# Designing a minibinder for a Stigmatella polyketide cyclase family protein

The target is a Stigmatella protein of the polyketide cyclase / dehydrase and lipid transport family, or possibly one domain of it.

Target sequence: MKVVTSARIHIHRPPEQVYDFVTSEEAPAKTFEGTGRIPGVVRTEVVGGGPLREGATCRVHGTDGSVMERLITVLDRPKRHEYQLASGFKKPLSWLLRSGHGVWTFTPGPQGGTDVEWVYVFELTTPLVYPVVSALIRGSFHQSMVRCLARTQECLAAPSASAPAS

Starting binder sequence: DEEVKTINDIIIVAEELIADEKKPKNKKMLEDYVNLLKEVLADPEKYKSFEEGILFNKFYNKYSLTGNKVDF

Here is the predicted structure of the unmutated complex.
């Protein structure tokens, strides 16, 4: 049984620049602030080091002390990024969620910039938790996604942080 | 035993969400869900119907939760 949520934003930067920031090691900690029972991100790292690649495992260190593993499944620069978040949940999320699947899409805007869509699909541990999970995911977690996209837009808009490399 | 612990844990989380919920419709739904779970824990006959998904499906239909989000 699954619960789906999504958020969208437009960012006034080319898709390659937006994609490279979003998929960078530093972006999650700069942009994903927790809400209520949803932890924020302290830092991330690629297991075994080296660059991010399909098949890599990334550890995500949460503000609640959790260490979650994110399997990178798609890196289709600059269009699409996907991952699975299958382990390391802490209470209460470990009672509620079996896994998460994140999908980012980056589409050139008709007048420039990038239309970003971020979709999460959560698998529940049991159908019995659906009312609670639905409230949590569409409430606090959705708010965290929206704030993350707004922070991403801010990071990419700042003159000192987002000076074009291209 | 493990299922009873799980139901109690779900009630704890649901009650915390109720305290923070600002939308009256969502709050009522969660309150009704908590009450259903408490009745299930107190009544072996209701627990059997809950395990078989009968009460669960009735609750979901009442709040229109089955149309887009749940496959049974």
């Amino acid at each position: 049984m699954k619960v789906v949520t999504s958020a969208r934003i437009h960012i006034h930067r080319p898709p390659e620049q937006v994609y490279d920031f979003v998929t960078s090691e530093e972006a999650p900690a700069k942009t994903f602030e927790g809400t209520g029972r949803i932890p924020g991100v302290v830092r991330t790292e690629v297991v075994g080091g080296g660059p991010l690649r399909e098949g890599a495992t990334c550890r995500v260190h949460g503000t609640d002390g959790s260490v979650m593993e994110r399997l990178i499944t798609v890196l289709d620069r600059p269009k699409r990024h996907e991952y699975q978040l299958a382990s390391g949940f802490k209470k209460p999320l470990s009672w509620l969620l079996r896994s998460g699947h994140g999908v980012w899409t980056f589409t050139p805007g008709p007048q420039g910039g990038t239309d970003v869509e971020w979709v999460y699909v959560f698998e529940l541990t049991t159908p019995l938790v659906y009312p609670v999970v639905s409230a949590l995911i569409r409430g606090s977690f959705h708010q965290s996604m929206v704030r993350c996209l707004a922070r991403t837009q801010e990071c990419l808009a700042a003159p000192s942080a987002s000076a074009p490399a291209s | 035993d493990e299922e009873v612990k799980t139901i109690n844990d779900i009630i704890i989380v649901a009650e915390e969400l109720i305290a923070d919920e600002k939308k009256p419709k969502n709050k009522k739904m969660l309150e009704d869900y908590v009450n259903l779970l408490k009745e299930v824990l107190a009544d072996p006959e209701k627990y059997k119907s809950f395990e078989e998904g009968i009460l669960f499906n009735k609750f979901y239909n009442k709040y229109s939760l089955t149309g887009n989000k749940v496959d049974f």

All structures and binding outcomes here are computed rather than measured.

## The binder's first and second helices

Problem: Which is predicted to bind the target more tightly, the starting design or a candidate with Leu17Asp in the first helix?

Solution: The starting design, so Leu17 stays. This binder leucine rests against target Val132 and Leu136, and a charged aspartate probably suits those nonpolar neighbours poorly. The candidate cannot be placed reliably on the target, so its own contacts are unknown.

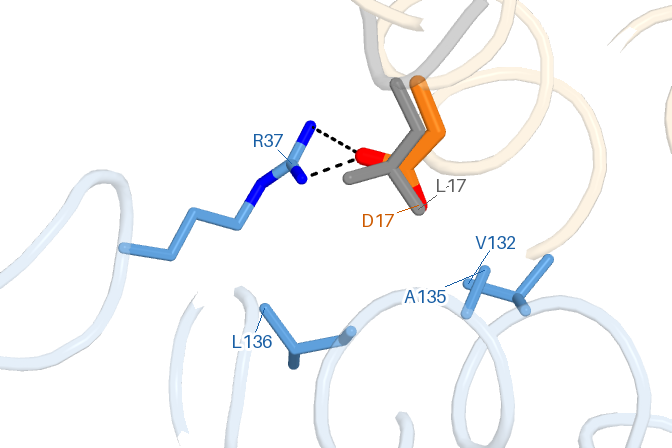
Leu17Asp near target Arg37, Val132, Ala135 and Leu136, with the old side chain in gray, the new one in orange and target residues in blue. Here and below, any dashes link polar atoms that lie close in one sampled model; the text follows the consensus of the predictions, so the two can differ.

Problem: Is Leu30Gly, in the binder's second helix, predicted to improve on the starting design?

Solution: No, it is a step backward, and Leu30 stays. The leucine lies against target Ala135, whereas the glycine candidate yields no trustworthy bound structure. Glycine has no side chain to pack and tends to destabilize helices, and either could explain the loss.

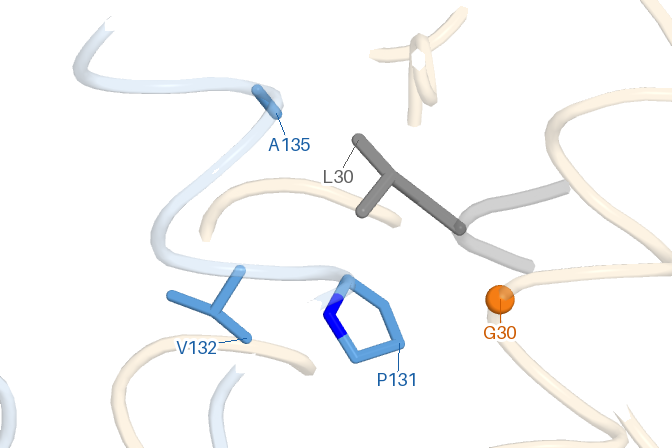
Leu30Gly beside target Pro131, Val132 and Ala135.

Problem: How does a candidate with Glu16Met, in the first helix, compare with the starting design in predicted binding?

Solution: It is predicted to bind far more tightly and becomes the best design so far. Binder Glu16 forms a salt bridge with Arg37 in a target loop. Methionine instead lies against both Arg37 and target Pro92. Binder Ile12 also gains contact with target Trp95, and binder Val13 with target Leu96, although binder Leu17 loses target Val132. A flexible nonpolar chain against proline and the hydrocarbon part of arginine may be worth more here than the charge pair.

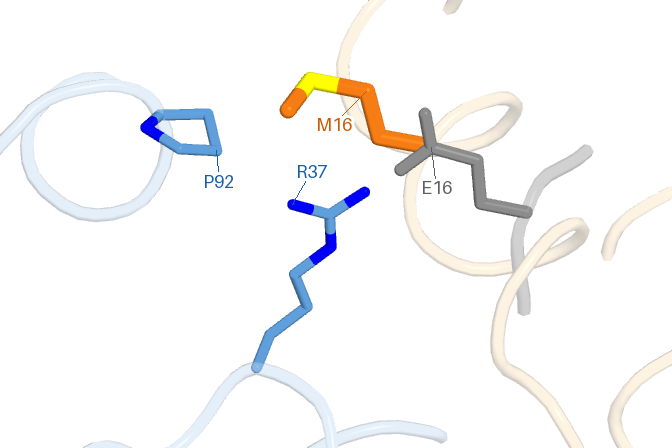
Glu16Met beside target Arg37 and Pro92.

## The binder's first helix, fourth helix and tail

Problem: Could Ala14Met/Asp71Leu, in the first helix and the tail loop, give the binder a tighter hold than the best design so far?

Solution: No, the predicted hold is far looser, and both substitutions are dropped. Beforehand, binder Ala14 grazes target Val132 and binder Asp71 rests on target Val4. Afterwards, the binding arrangement is uncertain. Methionine might crowd a space that suits alanine, but its effect cannot be separated from that of the tail substitution.

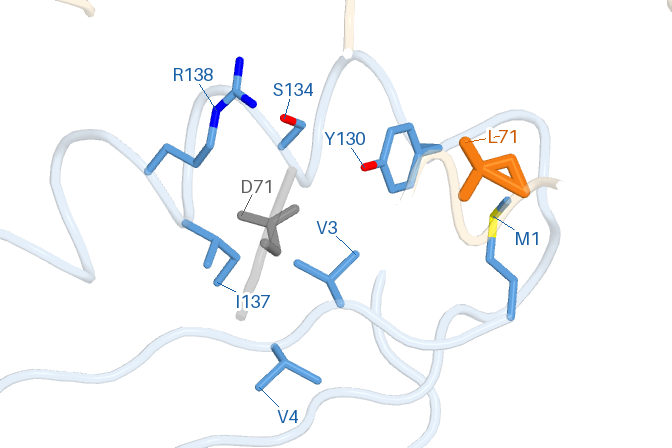
Asp71Leu, overlaid on the earlier design's pose, with target residues including Met1, Val4, Tyr130 and Arg138.

Problem: Does a candidate with Ser64Phe, in the fourth helix, outperform the best design so far?

Solution: Yes, it outperforms in predicted binding and is carried forward. Binder Ser64 has no consistent partner, while phenylalanine meets target Tyr130, Pro131 and Ser134. Its broad ring probably covers helical surface that serine cannot reach. Binder Val13 and Leu17 also pick up target Val132, and binder Phe72 reaches target Ser134, while binder Met16 loses target Pro92.

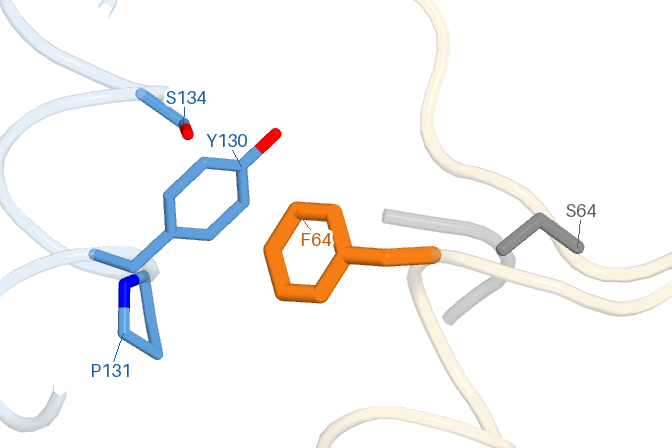
Ser64Phe beside target Tyr130, Pro131 and Ser134.

Problem: With Asp9Leu/Leu17Ser in its first helix, does the binder bind better than the best design so far?

Solution: No, predicted binding is about the same, and neither substitution is kept. Binder position 9 lies against target Trp95 as either residue. Binder Ser17 only brushes target Val132, where leucine engages both Val132 and Leu136. A gain at one position may offset a loss at the other, or both effects may be small.

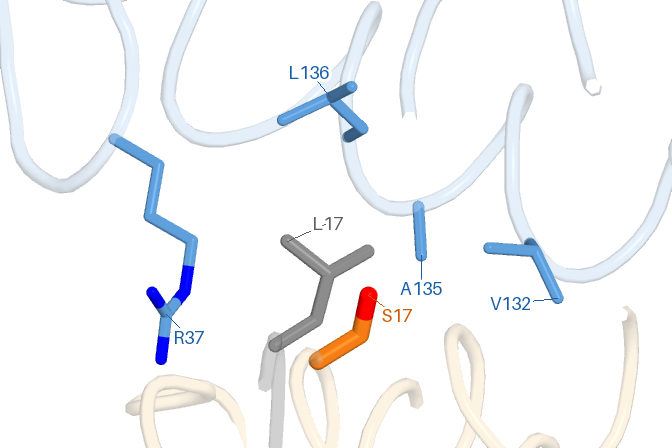
Leu17Ser near target Arg37, Val132, Ala135 and Leu136.

Problem: Compare a candidate carrying Phe56Asn, in the fourth helix, with the best design so far: which is expected to bind more tightly?

Solution: The best design so far, so Phe56 stays. Its ring covers target Pro127, Leu128 and Pro131, while asparagine makes no lasting contact, probably being too small and polar for this patch. Binder Met29 also loses target Pro131. New contacts from binder Tyr33 to target Val132 and binder Leu55 to target Met1 apparently do not compensate.

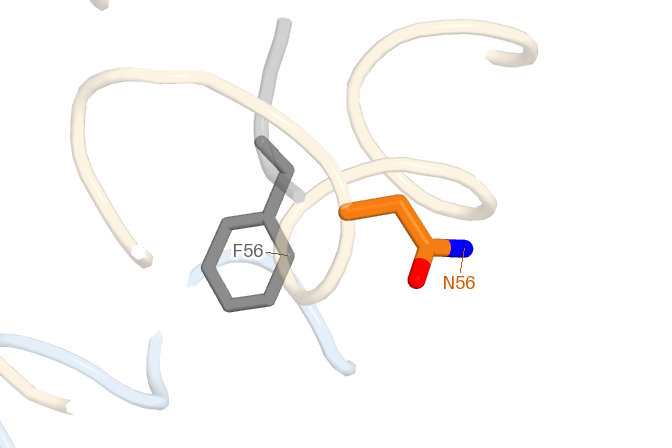
Phe56Asn, with the old binder overlaid on the new pose and no target residue near enough to draw.

Problem: Is Thr6His, early in the binder's first helix, predicted to improve on the best design so far?

Solution: No, the two are roughly equal, and Thr6 stays. Threonine skims target Thr126, whereas histidine settles against target Trp95. Binder Leu17 gains target Ala135 and binder Tyr33 gains target Val132, but binder Ile10, Val13 and Leu30 lose target Leu128, Trp95 and Val132, respectively. The packing seems to be redistributed without net benefit.

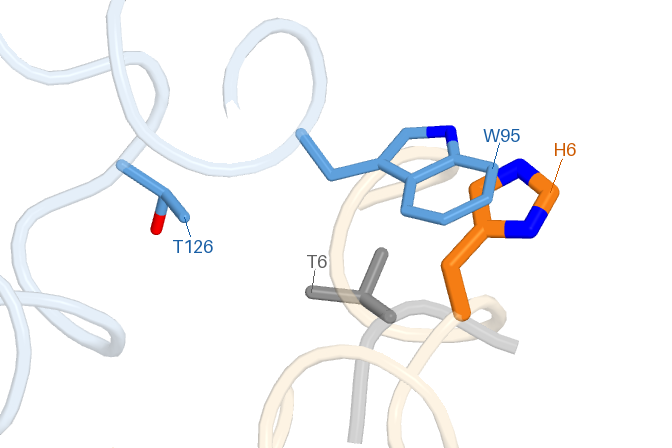
Thr6His beside target Trp95 and Thr126.

Problem: Describe how a candidate with Phe64Leu, in the fourth helix, binds compared with the best design so far.

Solution: It is predicted to bind far more weakly, so Phe64 stays. The ring spans target Tyr130, Pro131 and Ser134, while the leucine candidate has no dependable placement. Leucine is also nonpolar, which suggests that this site needs the reach or flat face of phenylalanine.

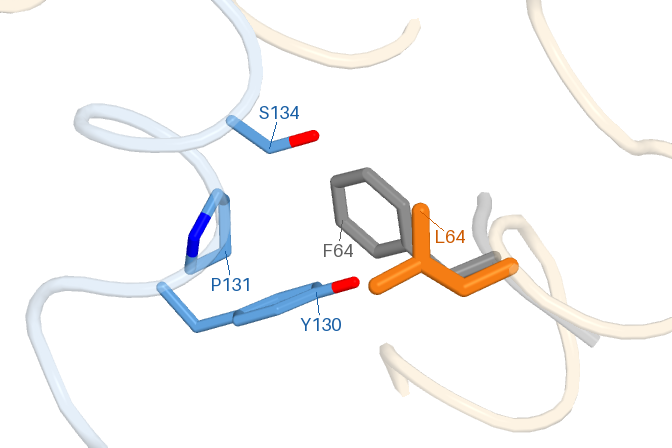
Phe64Leu beside target Tyr130, Pro131 and Ser134.

## Around target Trp95 and Ala135

Problem: Could Glu3Leu/Asp9Arg, both in the first helix, give the binder a tighter hold than the best design so far?

Solution: Yes, the predicted hold is tighter, and both substitutions are carried forward. Binder Glu3 has no regular target contact, and leucine there only grazes target Leu128. Binder position 9 rests on target Trp95 before and after. Arginine can interact favorably with an aromatic face, but the contacts change little, and this candidate cannot assign credit to either substitution.

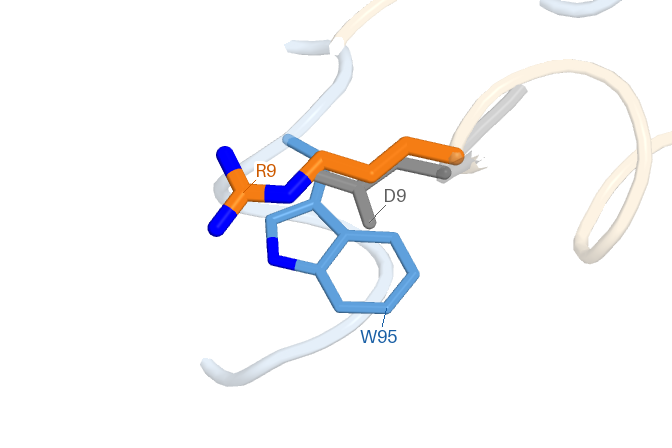
Asp9Arg beside target Trp95.

Problem: Does a candidate with Arg9Leu, in the first helix, outperform the best design so far?

Solution: No, it is predicted to underperform, and Arg9 stays. Both side chains meet target Trp95, but with leucine, binder Ile12 loses its own contact with that ring. Since binder Leu3 is unchanged, position 9 matters in itself. Arginine's length or its positive charge against the ring may supply something that leucine lacks.

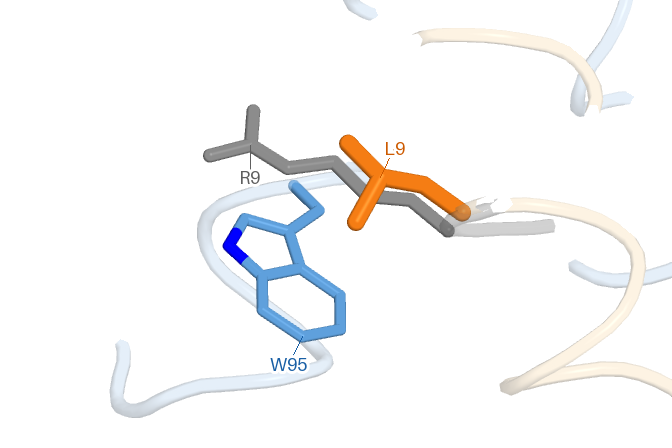
Arg9Leu beside target Trp95.

Problem: With Leu30Val in its second helix, does the binder bind better than the best design so far?

Solution: No, predicted binding is far worse, so Leu30 stays. Leucine sits against target Val132 and Ala135, while the shorter valine merely brushes these and Pro131. Binder Val13 loses target Trp95 and Val132, and binder Phe50 loses target Leu128. Binder Ala14, Asp20 and Met29 gain packing on target Val132, Arg37 and Ala135, respectively. Reduced reach may shift the whole interface into a poorer fit.

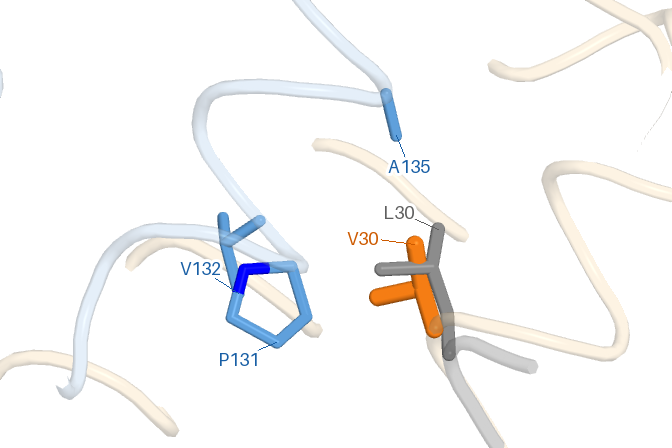
Leu30Val beside target Pro131, Val132 and Ala135.

Problem: Which is predicted to bind more tightly, a candidate with Arg9Lys in the first helix or the best design so far?

Solution: The best design so far, which keeps Arg9. Lysine still meets target Trp95, but binder Leu17, Phe56 and Tyr60 lose target Val132, Pro127 and Met1, respectively. Positive charge alone appears insufficient. With leucine also falling short, a reasonable inference is that arginine's flat, charged guanidinium group suits the tryptophan ring.

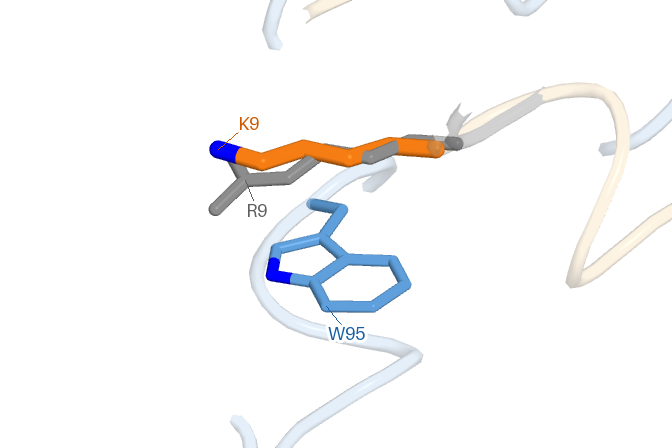
Arg9Lys beside target Trp95.

## Target Arg37 and the stretch from Leu128 to Ala135

Problem: Is Asp20Phe/Phe50Leu, in the binder's first and third helices, predicted to improve on the best design so far?

Solution: No, it is a step backward, and neither substitution is kept. Binder position 20 trades a salt bridge with target Arg37 for packing against it. Binder position 50 loses target Leu128 and finds no stable replacement. Binder Phe56 and Tyr60 also lose target Pro131 and Met1, respectively. The missing charge pair, the missing ring at position 50, or both could be responsible.

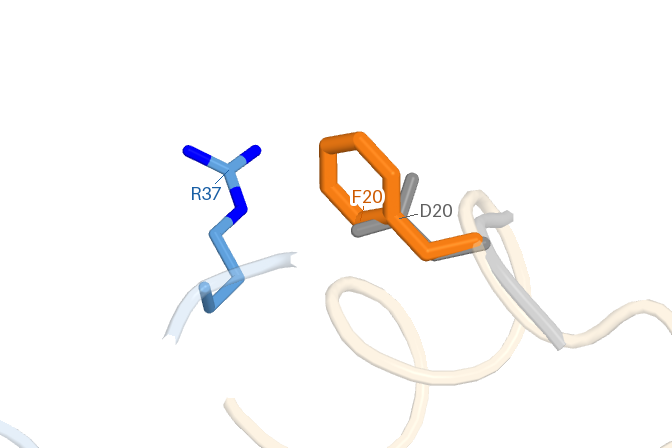
Asp20Phe beside target Arg37.

Problem: Describe how Phe64Leu, in the binder's fourth helix, affects binding now that the best design so far includes Glu3Leu/Asp9Arg.

Solution: The candidate is predicted to bind more weakly, and Phe64 stays. Leucine does not maintain the ring's contacts with target Tyr130, Pro131 and Ser134. Binder Val13, Met29 and Phe50 lose target Trp95, Pro131 and Leu128, respectively. In exchange, binder Ala14 meets target Val132, and binder Glu52 hydrogen-bonds to target Thr126 and lies against target Leu128. Leucine's deficit in both backgrounds supports a preference for the larger ring.

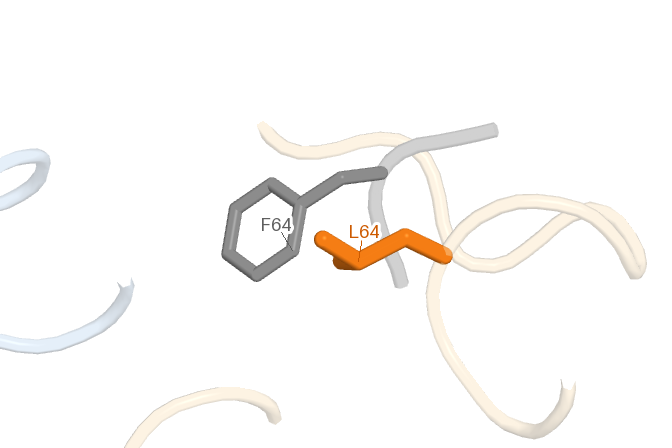
Phe64Leu, with the old binder overlaid on the new pose and no target residue near enough to draw.

Problem: Could Leu30Ile, in the second helix, give the binder a tighter hold than the best design so far?

Solution: No, the predicted hold is far looser, and Leu30 stays. Isoleucine keeps target Ala135 but loses Val132. Binder Val13 loses target Trp95, and binder Phe50 and Phe56 lose target Leu128. Binder Ala14 gains target Val132, and binder Glu52 gains target Leu128 and a hydrogen bond to Thr126. Isoleucine matches leucine in size but, like valine, branches next to the backbone, so shape probably matters here.

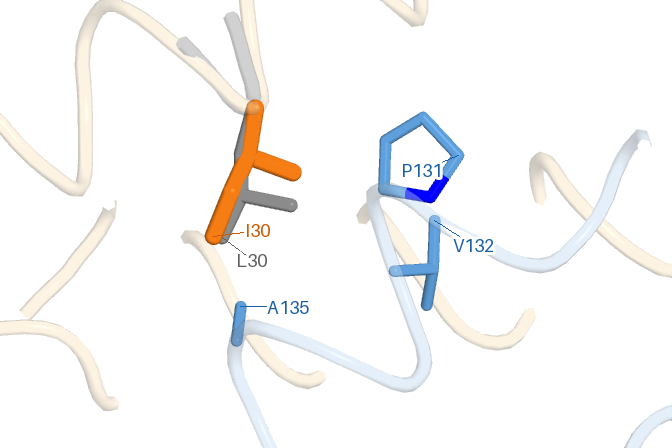
Leu30Ile beside target Pro131, Val132 and Ala135.

## The whole interface

The best design overall carries Glu3Leu/Asp9Arg/Glu16Met/Ser64Phe. It is predicted to bind far better than the starting design, and its interface is modelled with confidence.

Final binder sequence: DELVKTINRIIIVAEMLIADEKKPKNKKMLEDYVNLLKEVLADPEKYKSFEEGILFNKFYNKYFLTGNKVDF

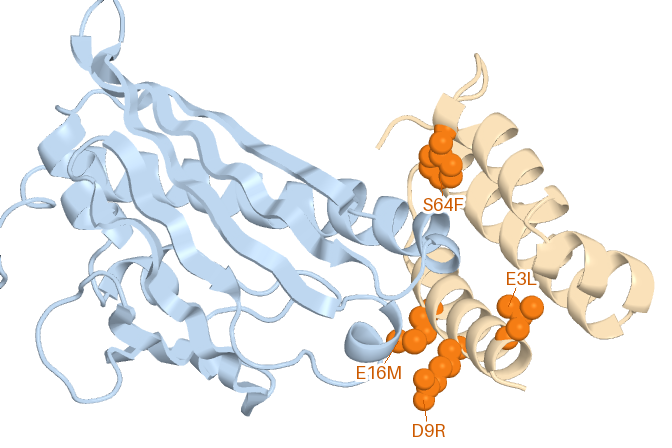
The final complex, with the target in pale blue, the binder in pale orange and side chains that differ from the start as orange spheres.

The predictions favor closely fitted nonpolar and aromatic side chains over the target's helical stretch from Pro127 to Leu136. On the binder, that means leucine at position 30 and phenylalanine at 56 and 64. Binder Ile10, Leu17, Met29, Phe50, Phe59, Tyr60 and Phe72 extend this cover, and Tyr33 adds a hydrogen bond to the backbone of target Leu128.

At target Trp95, they favor arginine at binder position 9 over leucine or lysine, with binder Ile12 and Val13 packing alongside. At target Arg37, they favor methionine over glutamate at binder position 16, while binder Asp20 supplies a salt bridge.

The predictions argue against aspartate at binder position 17, glycine, valine or isoleucine at 30, asparagine at 56 and leucine at 64. Ala14Met/Asp71Leu and Asp20Phe/Phe50Leu are disfavored as pairs. At positions 9, 30 and 64, even chemically similar replacements cost predicted binding, so a side chain appears to need a matching shape as well as suitable charge or hydrophobicity.